# Shaping a nanobody against a putative restriction endonuclease domain

The target is a putative restriction endonuclease domain-containing protein from Myxococcota, possibly just one domain of it.

Target sequence: MRKAAVYAAAGIPEYWIVNLHDDVVEVSRAPQREARAYTETRVARRGERLELVALPGTSAAVDDLLPED

The site spans helices, strands and loops, which the nanobody reaches mainly through its CDR2 and CDR3 loops.

Starting nanobody: QVQLQESGGGLVQAGGSLRLSCAASEHDVIPVIMGWFRQAPGKEREFVAAIVWTGKLKYYADSVKGRFTISRDNAKRTQYLQMSSLKPEDTAVYYCAAATSIAMVVSPAGYDYWGQGTQVTVSS

In silico complex, binder last:
Amino acid sequence: MRKAAVYAAAGIPEYWIVNLHDDVVEVSRAPQREARAYTETRVARRGERLELVALPGTSAAVDDLLPED
Amino acid sequence: QVQLQESGGGLVQAGGSLRLSCAASEHDVIPVIMGWFRQAPGKEREFVAAIVWTGKLKYYADSVKGRFTISRDNAKRTQYLQMSSLKPEDTAVYYCAAATSIAMVVSPAGYDYWGQGTQVTVSS
Repeated sequence: MRKAAVYAAAGIPEYWIVNLHDDVVEVSRAPQREARAYTETRVARRGERLELVALPGTSAAVDDLLPED
Repeated sequence: QVQLQESGGGLVQAGGSLRLSCAASEHDVIPVIMGWFRQAPGKEREFVAAIVWTGKLKYYADSVKGRFTISRDNAKRTQYLQMSSLKPEDTAVYYCAAATSIAMVVSPAGYDYWGQGTQVTVSS
């Protein structure tokens, strides 16, 4: 959205949205500065782990980013 | 727009403790990550600690691990930084930061909302 456009224009390598409505984490990667958009997107669900691109060797369980059921 | 208000700064002797607080005003926006950064004179703003809204993921700069503890009270929309074993090199203006998405956890560029800062001075 507008926030993703600002991050992509600044070259931020990845951007995660915690989507509480769908109970998922939306991951955007591969920023295109001039397009102000990310070209890779995917959905990460409970049970999955995400590795931070900007901090290699560090990961976060999707379950730890979402509220407990 | 989220507004952040820091408190708890001050003057303390080396070896002492302080607890910083940062309250986030309620608005349409709920921060999913909050953090602390600090800036000493002549230096760039550097990462200190961050906590995700669930409280289950915490990150610390190597320089403060074992001495500082970040925590969060979701009911009050407040985060805390417990600072112990303070050293003169911890002297800085401490800024509370928040974001509604997770990007660069340890970089100021990953945060959308900032407090005005609170001075922490550690005397020898």

Numbering runs sequentially along each chain, without an antibody scheme. Every structure and every shift in binding described here is computed, not measured. Each design is made from the best so far, the incumbent, and all changes are to the binder.

## CDR2 and the target's Asp64 and Leu65

Q: I need a binder at least as good as the incumbent. Does Trp53Phe with Leu57Thr and Asp112Glu clear that bar?

A: No, it is predicted to fall short. In the incumbent, Trp53 lies against target Leu20 and Pro67 and hydrogen-bonds to the target's Leu65 backbone. Leu57 meets target Ala60, Asp64 and Leu65, while Asp112 bonds with target Lys3 and Tyr7. Phenylalanine lacks tryptophan's hydrogen-bond donor, but with three changes and no reliable structure, the cause stays open.

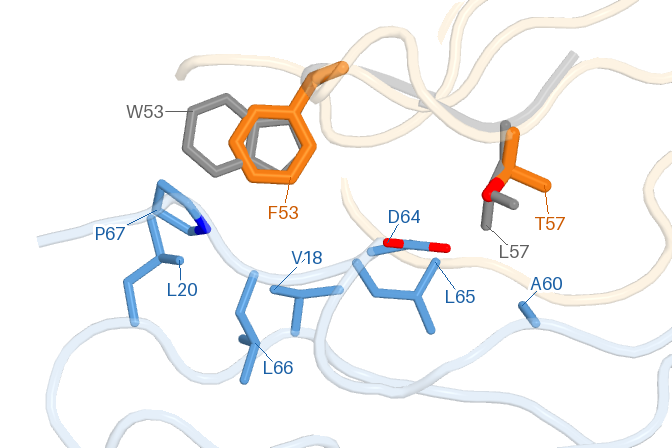
Trp53Phe and Leu57Thr near target Leu20, Leu65 and Pro67, with old side chains gray, new ones orange and target residues blue. The close-ups each come from a single predicted structure, whose polar contacts are dashed; the text goes by what most predictions agree on, which may be fewer bonds.

Q: Good or bad for binding: Val52Gln?

A: Very bad, by prediction. Val52 rests on target Leu65, and the glutamine design cannot be placed with confidence. The longer side chain probably crowds this spot.

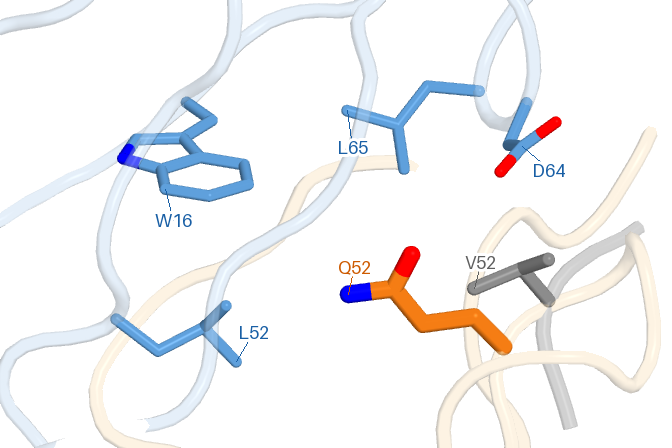
Val52Gln near target Trp16, Leu52 and Leu65.

Q: Could I trouble you to assess whether Thr54Ile with Val106Ile makes a better or a worse binder?

A: A worse binder, as modelled. Thr54 hydrogen-bonds to the backbone of target Asp64, and Val106 touches target Leu55. The new contacts are uncertain, but isoleucine has no hydroxyl to keep that bond, which may contribute.

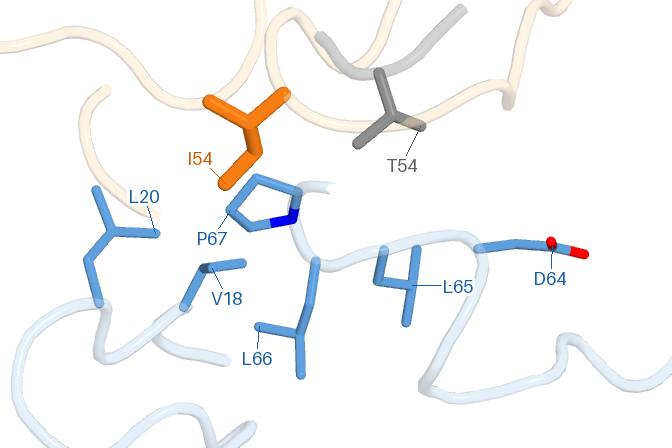
Thr54Ile near target Asp64, Leu65 and Leu66.

## CDR3 beside the target's Tyr15

Q: Does Ser101Ala with Ala103Ser at least match the incumbent?

A: Yes, and it is predicted to surpass it. Binder position 101 gives up a hydrogen bond to target Lys3 but stays on target Tyr15, while position 103 shifts from target Tyr7 to Tyr15. That bond seems dispensable, though neither change can be credited alone. Both are carried forward.

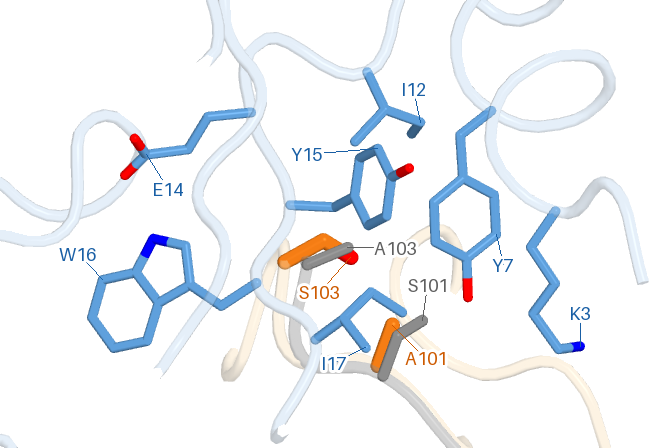
Ser101Ala and Ala103Ser near target Lys3, Tyr7 and Tyr15.

## Around the target's Ala60 and Asp64

Q: Good or bad for binding: Thr54Val?

A: Very bad, the prediction says. Valine keeps threonine's branched shape but lacks the hydroxyl that bonds to the target's Asp64 backbone. No dependable complex emerges, suggesting that this bond matters.

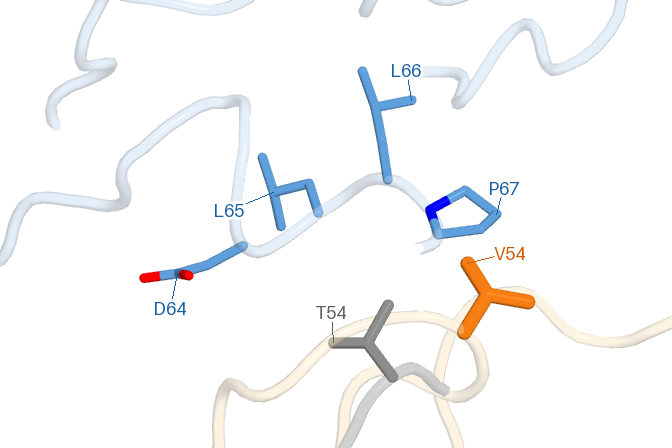
Thr54Val near target Asp64 and Leu65.

Q: Would you expect Leu57Glu to make a better or a worse binder?

A: A worse one, as computed. Glutamate keeps leucine's contacts with target Ala60 and Asp64 and adds a hydrogen bond to the target's Ala61 backbone. However, it loses target Leu65 and brings negative charge close to target Asp64, costs that likely outweigh the bond.

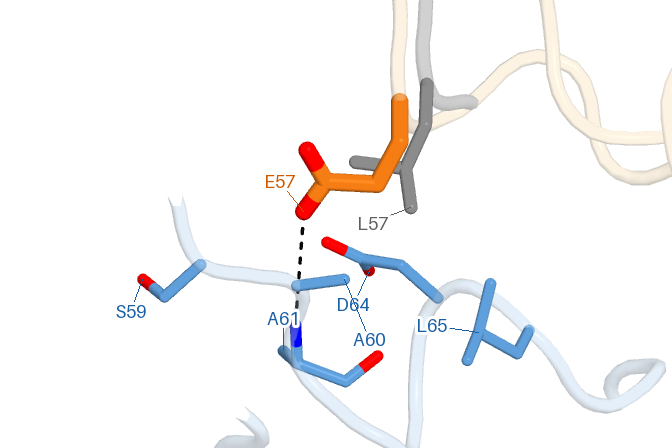
Leu57Glu near target Ala60, Ala61 and Asp64.

Q: I need to equal the incumbent or beat it. Does Thr54Ser manage that?

A: No, it is predicted to fall far short, with no trustworthy placement. Serine retains a hydroxyl but lacks threonine's methyl group, which may help seat the residue against target Asp64 and Leu65. Taken with valine, this suggests the position needs both groups.

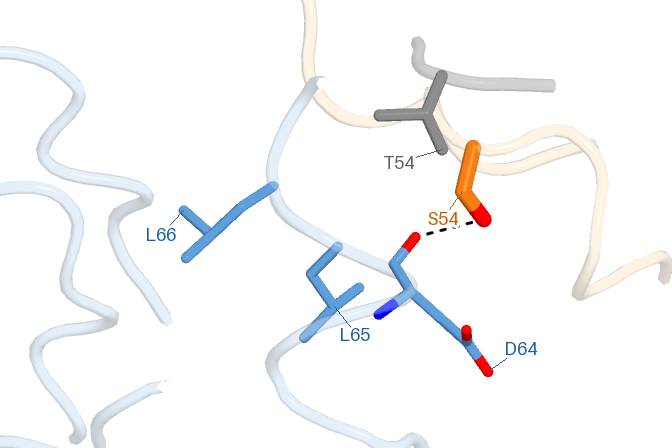
Thr54Ser near target Asp64, Leu65 and Leu66.

Q: Good or bad for binding: Leu57Gly, Ala101Pro and Ala109Pro together?

A: Very bad, as modelled. Glycine removes the side chain covering target Ala60, Asp64 and Leu65. Ala101 sits on target Tyr15 and Ala109 grazes target Ile12, so prolines could distort CDR3 where it meets the target. The complex is too uncertain to separate these possibilities.

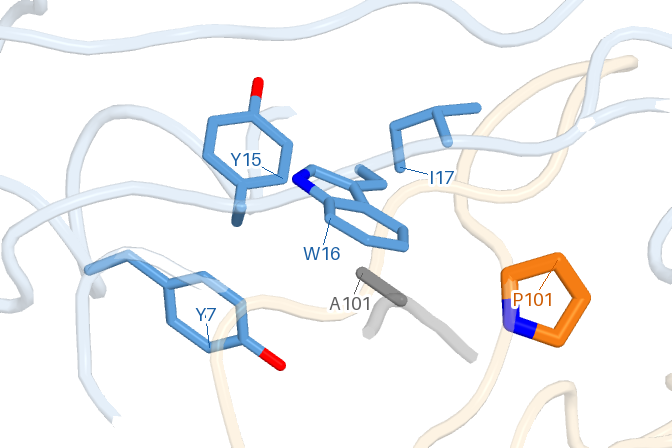
Ala101Pro, laid onto the earlier design's pose, near target Tyr15 and Trp16.

Q: Could you assess whether Leu57Phe makes this a better or a worse binder?

A: A better binder, by prediction. The ring keeps target Ala60 and trades target Asp64 and Leu65 for Thr58, while binder Tyr59 gains contact with target Leu55. A broad, uncharged side chain appears to suit this patch. Phe57 joins the incumbent.

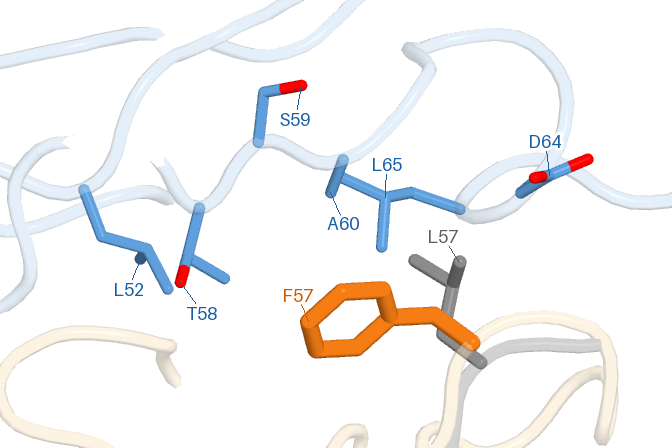
Leu57Phe near target Thr58, Ala60 and Leu65.

## CDR3 across the target's strand and loops

Q: Does Ile102Trp with Asp112Leu and Tyr113Gln reach the incumbent's standard?

A: No, its predicted binding falls far below. Ile102 pairs backbone to backbone with target Trp16 and nestles against target Trp16 and Leu65. Asp112 hydrogen-bonds to target Tyr7, while Tyr113 only brushes target Met1. Tryptophan may be too bulky, and leucine cannot keep aspartate's bond, but no reliable structure confirms either cause.

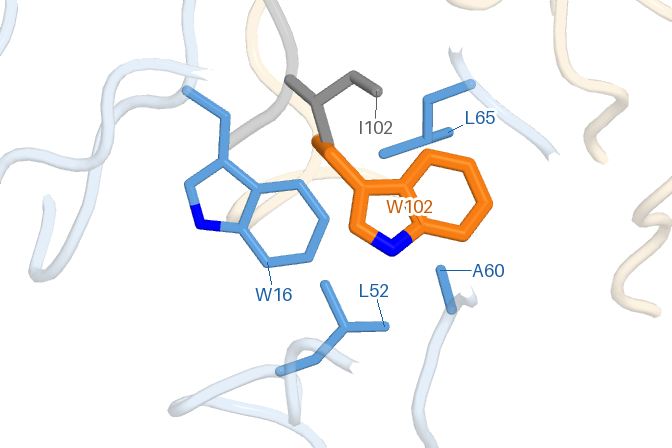
Ile102Trp, laid onto the earlier design's pose, near target Trp16 and Leu65.

Q: Good or bad for binding: Ala101Ser, Ser103Ala and Val106Gly?

A: Bad, as computed. Ser101 recovers its bond to target Lys3, and Ala103 touches target Tyr7, as Ser103 does in the current incumbent. Gly106 loses hold of target Leu55. The design both undoes an earlier gain and removes a hydrophobic contact, so either could be responsible.

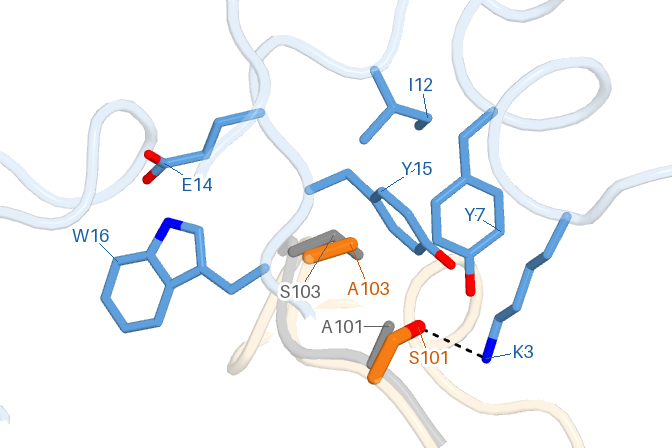
Ser103Ala and Ala101Ser near target Lys3, Tyr7 and Tyr15.

Q: Does Ala109Arg turn this into a better or a worse binder?

A: A better binder, the prediction says. Alanine hardly reaches target Ile12, whereas arginine lies against it and hydrogen-bonds to the target's Ala10 backbone. The added reach apparently outweighs repulsion from nearby target Arg33. Arg109 is kept.

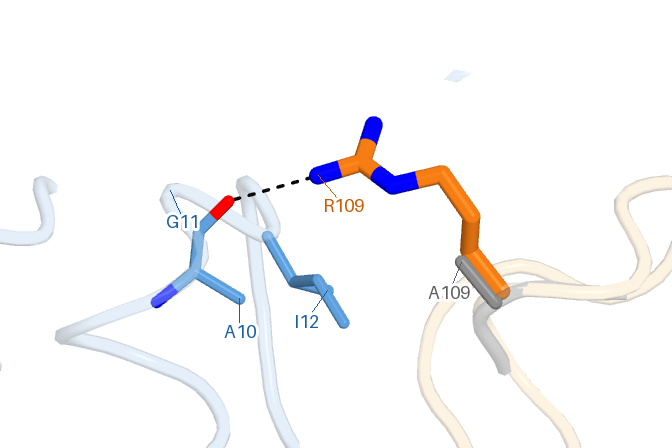
Ala109Arg near target Ala10, Gly11 and Ile12.

Q: I need something at least as good as the incumbent. Does Val105Ile qualify?

A: Yes, it is predicted to roughly match it. Both side chains rest on target Leu52, and the extra carbon finds no new partner. The incumbent stays as it is.

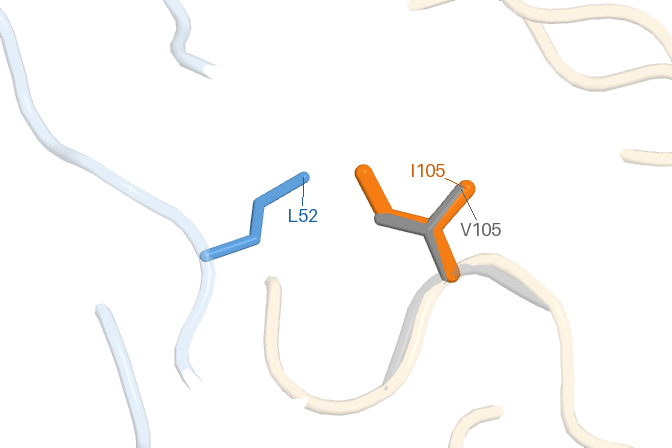
Val105Ile beside target Leu52.

## Contacts shared across CDR2 and CDR3

Q: Good or bad for binding: Val52Ser, Ala99Ser and Val106Thr?

A: Neither, as modelled. Ser52 exchanges contact with target Leu65 for a hydrogen bond to the target's Asp64 backbone. Ser99 remains peripheral, Thr106 keeps target Leu55, and binder Phe57 loses target Thr58. Gains and losses may cancel, and serine's tolerance suggests that glutamine's trouble at position 52 is size. None of these changes is kept.

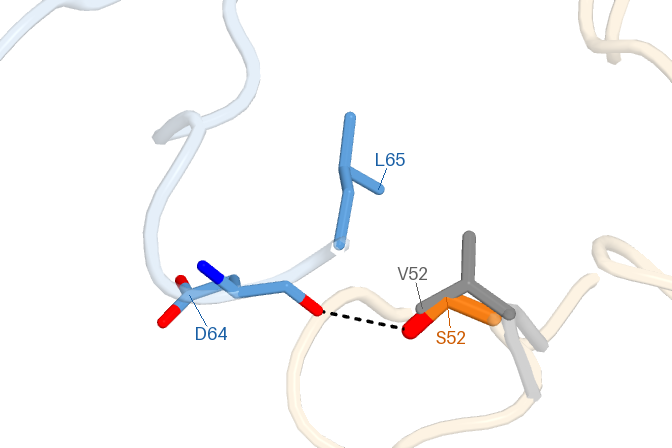
Val52Ser near target Asp64 and Leu65.

Q: Could I ask whether Lys56Thr with Gly110Thr gives a better or a worse binder?

A: A far worse one, by prediction. Lys56 forms a salt bridge with target Glu68, which short, neutral threonine cannot replace. Gly110 skims target Tyr7, and a side chain there might strain the loop. Without a credible complex, both explanations remain possible.

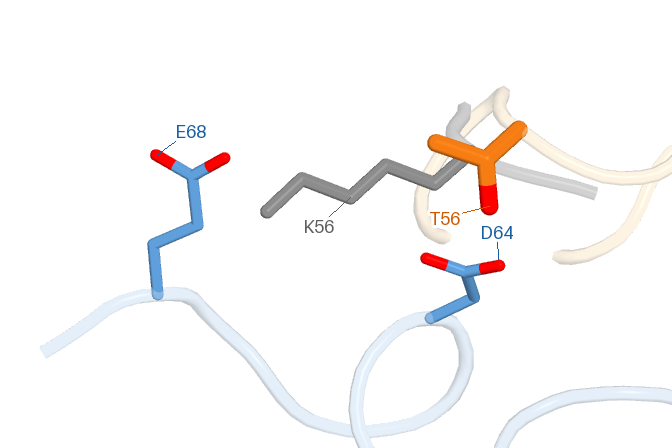
Lys56Thr near target Asp64 and Glu68.

Q: Does Phe57Arg with Tyr59His and Ser103Gly clear the incumbent's bar?

A: No, it is predicted to miss by a wide margin. Binder Phe57 and Tyr59 together cover target Leu55, Thr58 and Ala60, and Ser103 meets target Tyr7. A charged chain and a smaller, polar ring probably cover that patch poorly, and glycine may loosen CDR3, though the new arrangement is unresolved.

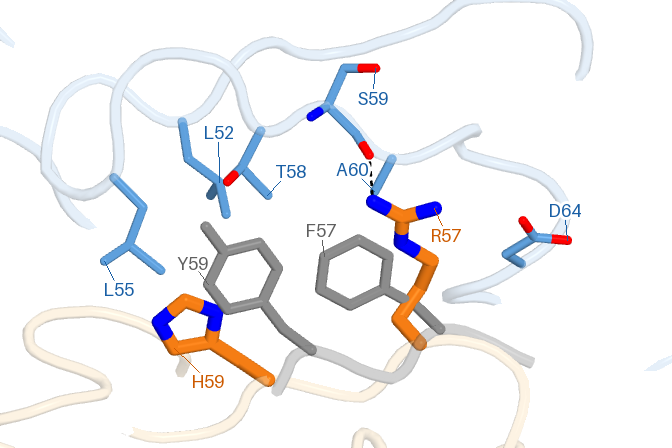
Phe57Arg and Tyr59His near target Leu55, Thr58 and Ala60.

Q: Good or bad for binding: Phe57Tyr with Asp112Trp?

A: Very bad, as computed. Tyrosine adds a hydroxyl to the ring facing target Thr58 and Ala60, while bulky tryptophan replaces the aspartate bonded to target Tyr7. The design finds no convincing fit, and neither change can be blamed alone.

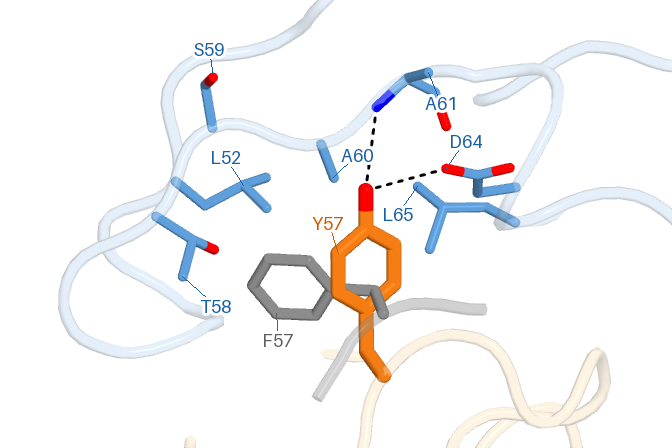
Phe57Tyr near target Thr58 and Ala60.

Q: Would Tyr59Phe, Ser103Leu and Asp112Ile make a better or a worse binder?

A: A much worse binder, as modelled. In the incumbent, Tyr59 touches target Leu55 and Thr58, while Ser103 and Asp112 meet target Tyr7. Each change removes a polar group. Crowding at target Tyr7 or losing its hydrogen bond is plausible, but the new contacts cannot be trusted.

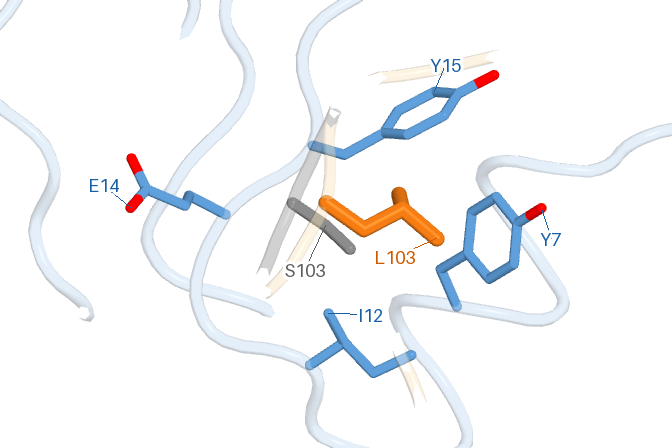
Ser103Leu near target Tyr7, Ile12 and Tyr15.

Q: Is Met104Ala with Val105Ile and Val106Thr at least as good as the incumbent?

A: Yes, and it is predicted to be better. Met104 lies on target Ile12 and Pro13, whereas alanine only grazes Ile12. Ile105 now spans target Leu52 and Leu55, and Thr106 keeps the latter. Binder Ser103 and Arg109 gain packing against target Tyr15 and Ala10 respectively, while Thr54 loses target Leu66. Trimming methionine may let the loop settle, but that change is never tested alone. All three are kept.

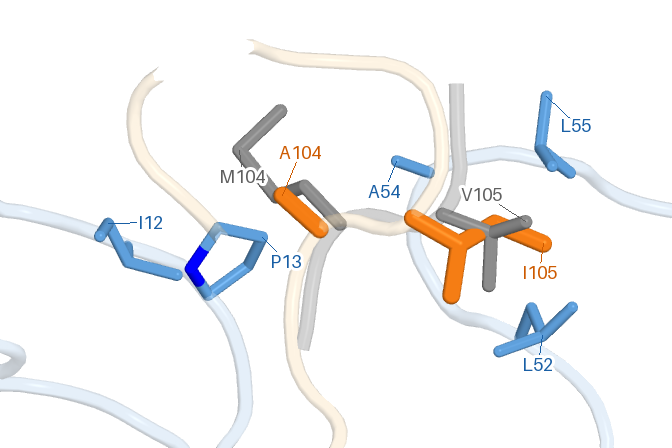
Met104Ala and Val105Ile near target Ile12, Pro13, Leu52 and Leu55.

## The whole interface

The best design carries Leu57Phe, Ser101Ala, Ala103Ser, Met104Ala, Val105Ile, Val106Thr and Ala109Arg. It is predicted to bind far better than the start, and its interface is modelled with confidence.

Final nanobody: QVQLQESGGGLVQAGGSLRLSCAASEHDVIPVIMGWFRQAPGKEREFVAAIVWTGKFKYYADSVKGRFTISRDNAKRTQYLQMSSLKPEDTAVYYCAAATAISAITSPRGYDYWGQGTQVTVSS

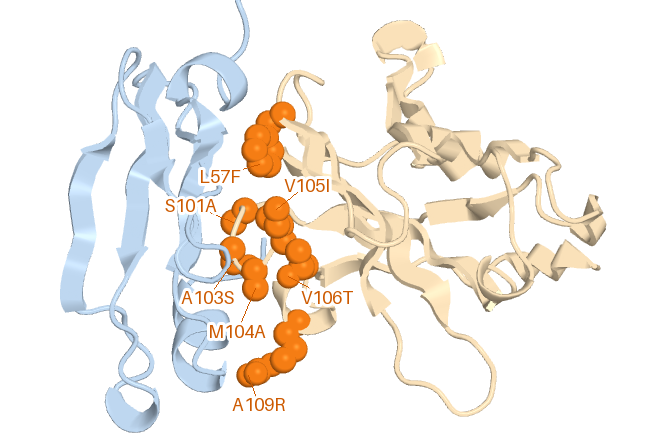
The final complex, with the target pale blue, the binder pale orange and side chains that differ from the start as orange spheres.

In CDR2, the predictions favor threonine at 54, offering both hydroxyl and methyl near target Asp64, and a small residue at 52. They favor phenylalanine at 57, which joins Tyr59 over target Leu55, Thr58 and Ala60. Trp53's hydrogen bond and Lys56's salt bridge look worth keeping, although neither is tested alone.

In CDR3, the favored design keeps Ile102 paired with target Trp16, amid small residues at 101, 103 and 104. Branched side chains at 105 and 106 cover target Leu52 and Leu55, and Arg109 reaches the target's Ala10 backbone. Asp112 hydrogen-bonds to target Tyr7 and forms a salt bridge with target Arg2.

The predictions argue most directly against replacing Thr54, placing glutamine at 52, or putting negative charge at 57 beside target Asp64. Prolines in CDR3, bulk at 102 or 103, and replacements for Asp112 also deserve caution, though that evidence comes only from combined changes.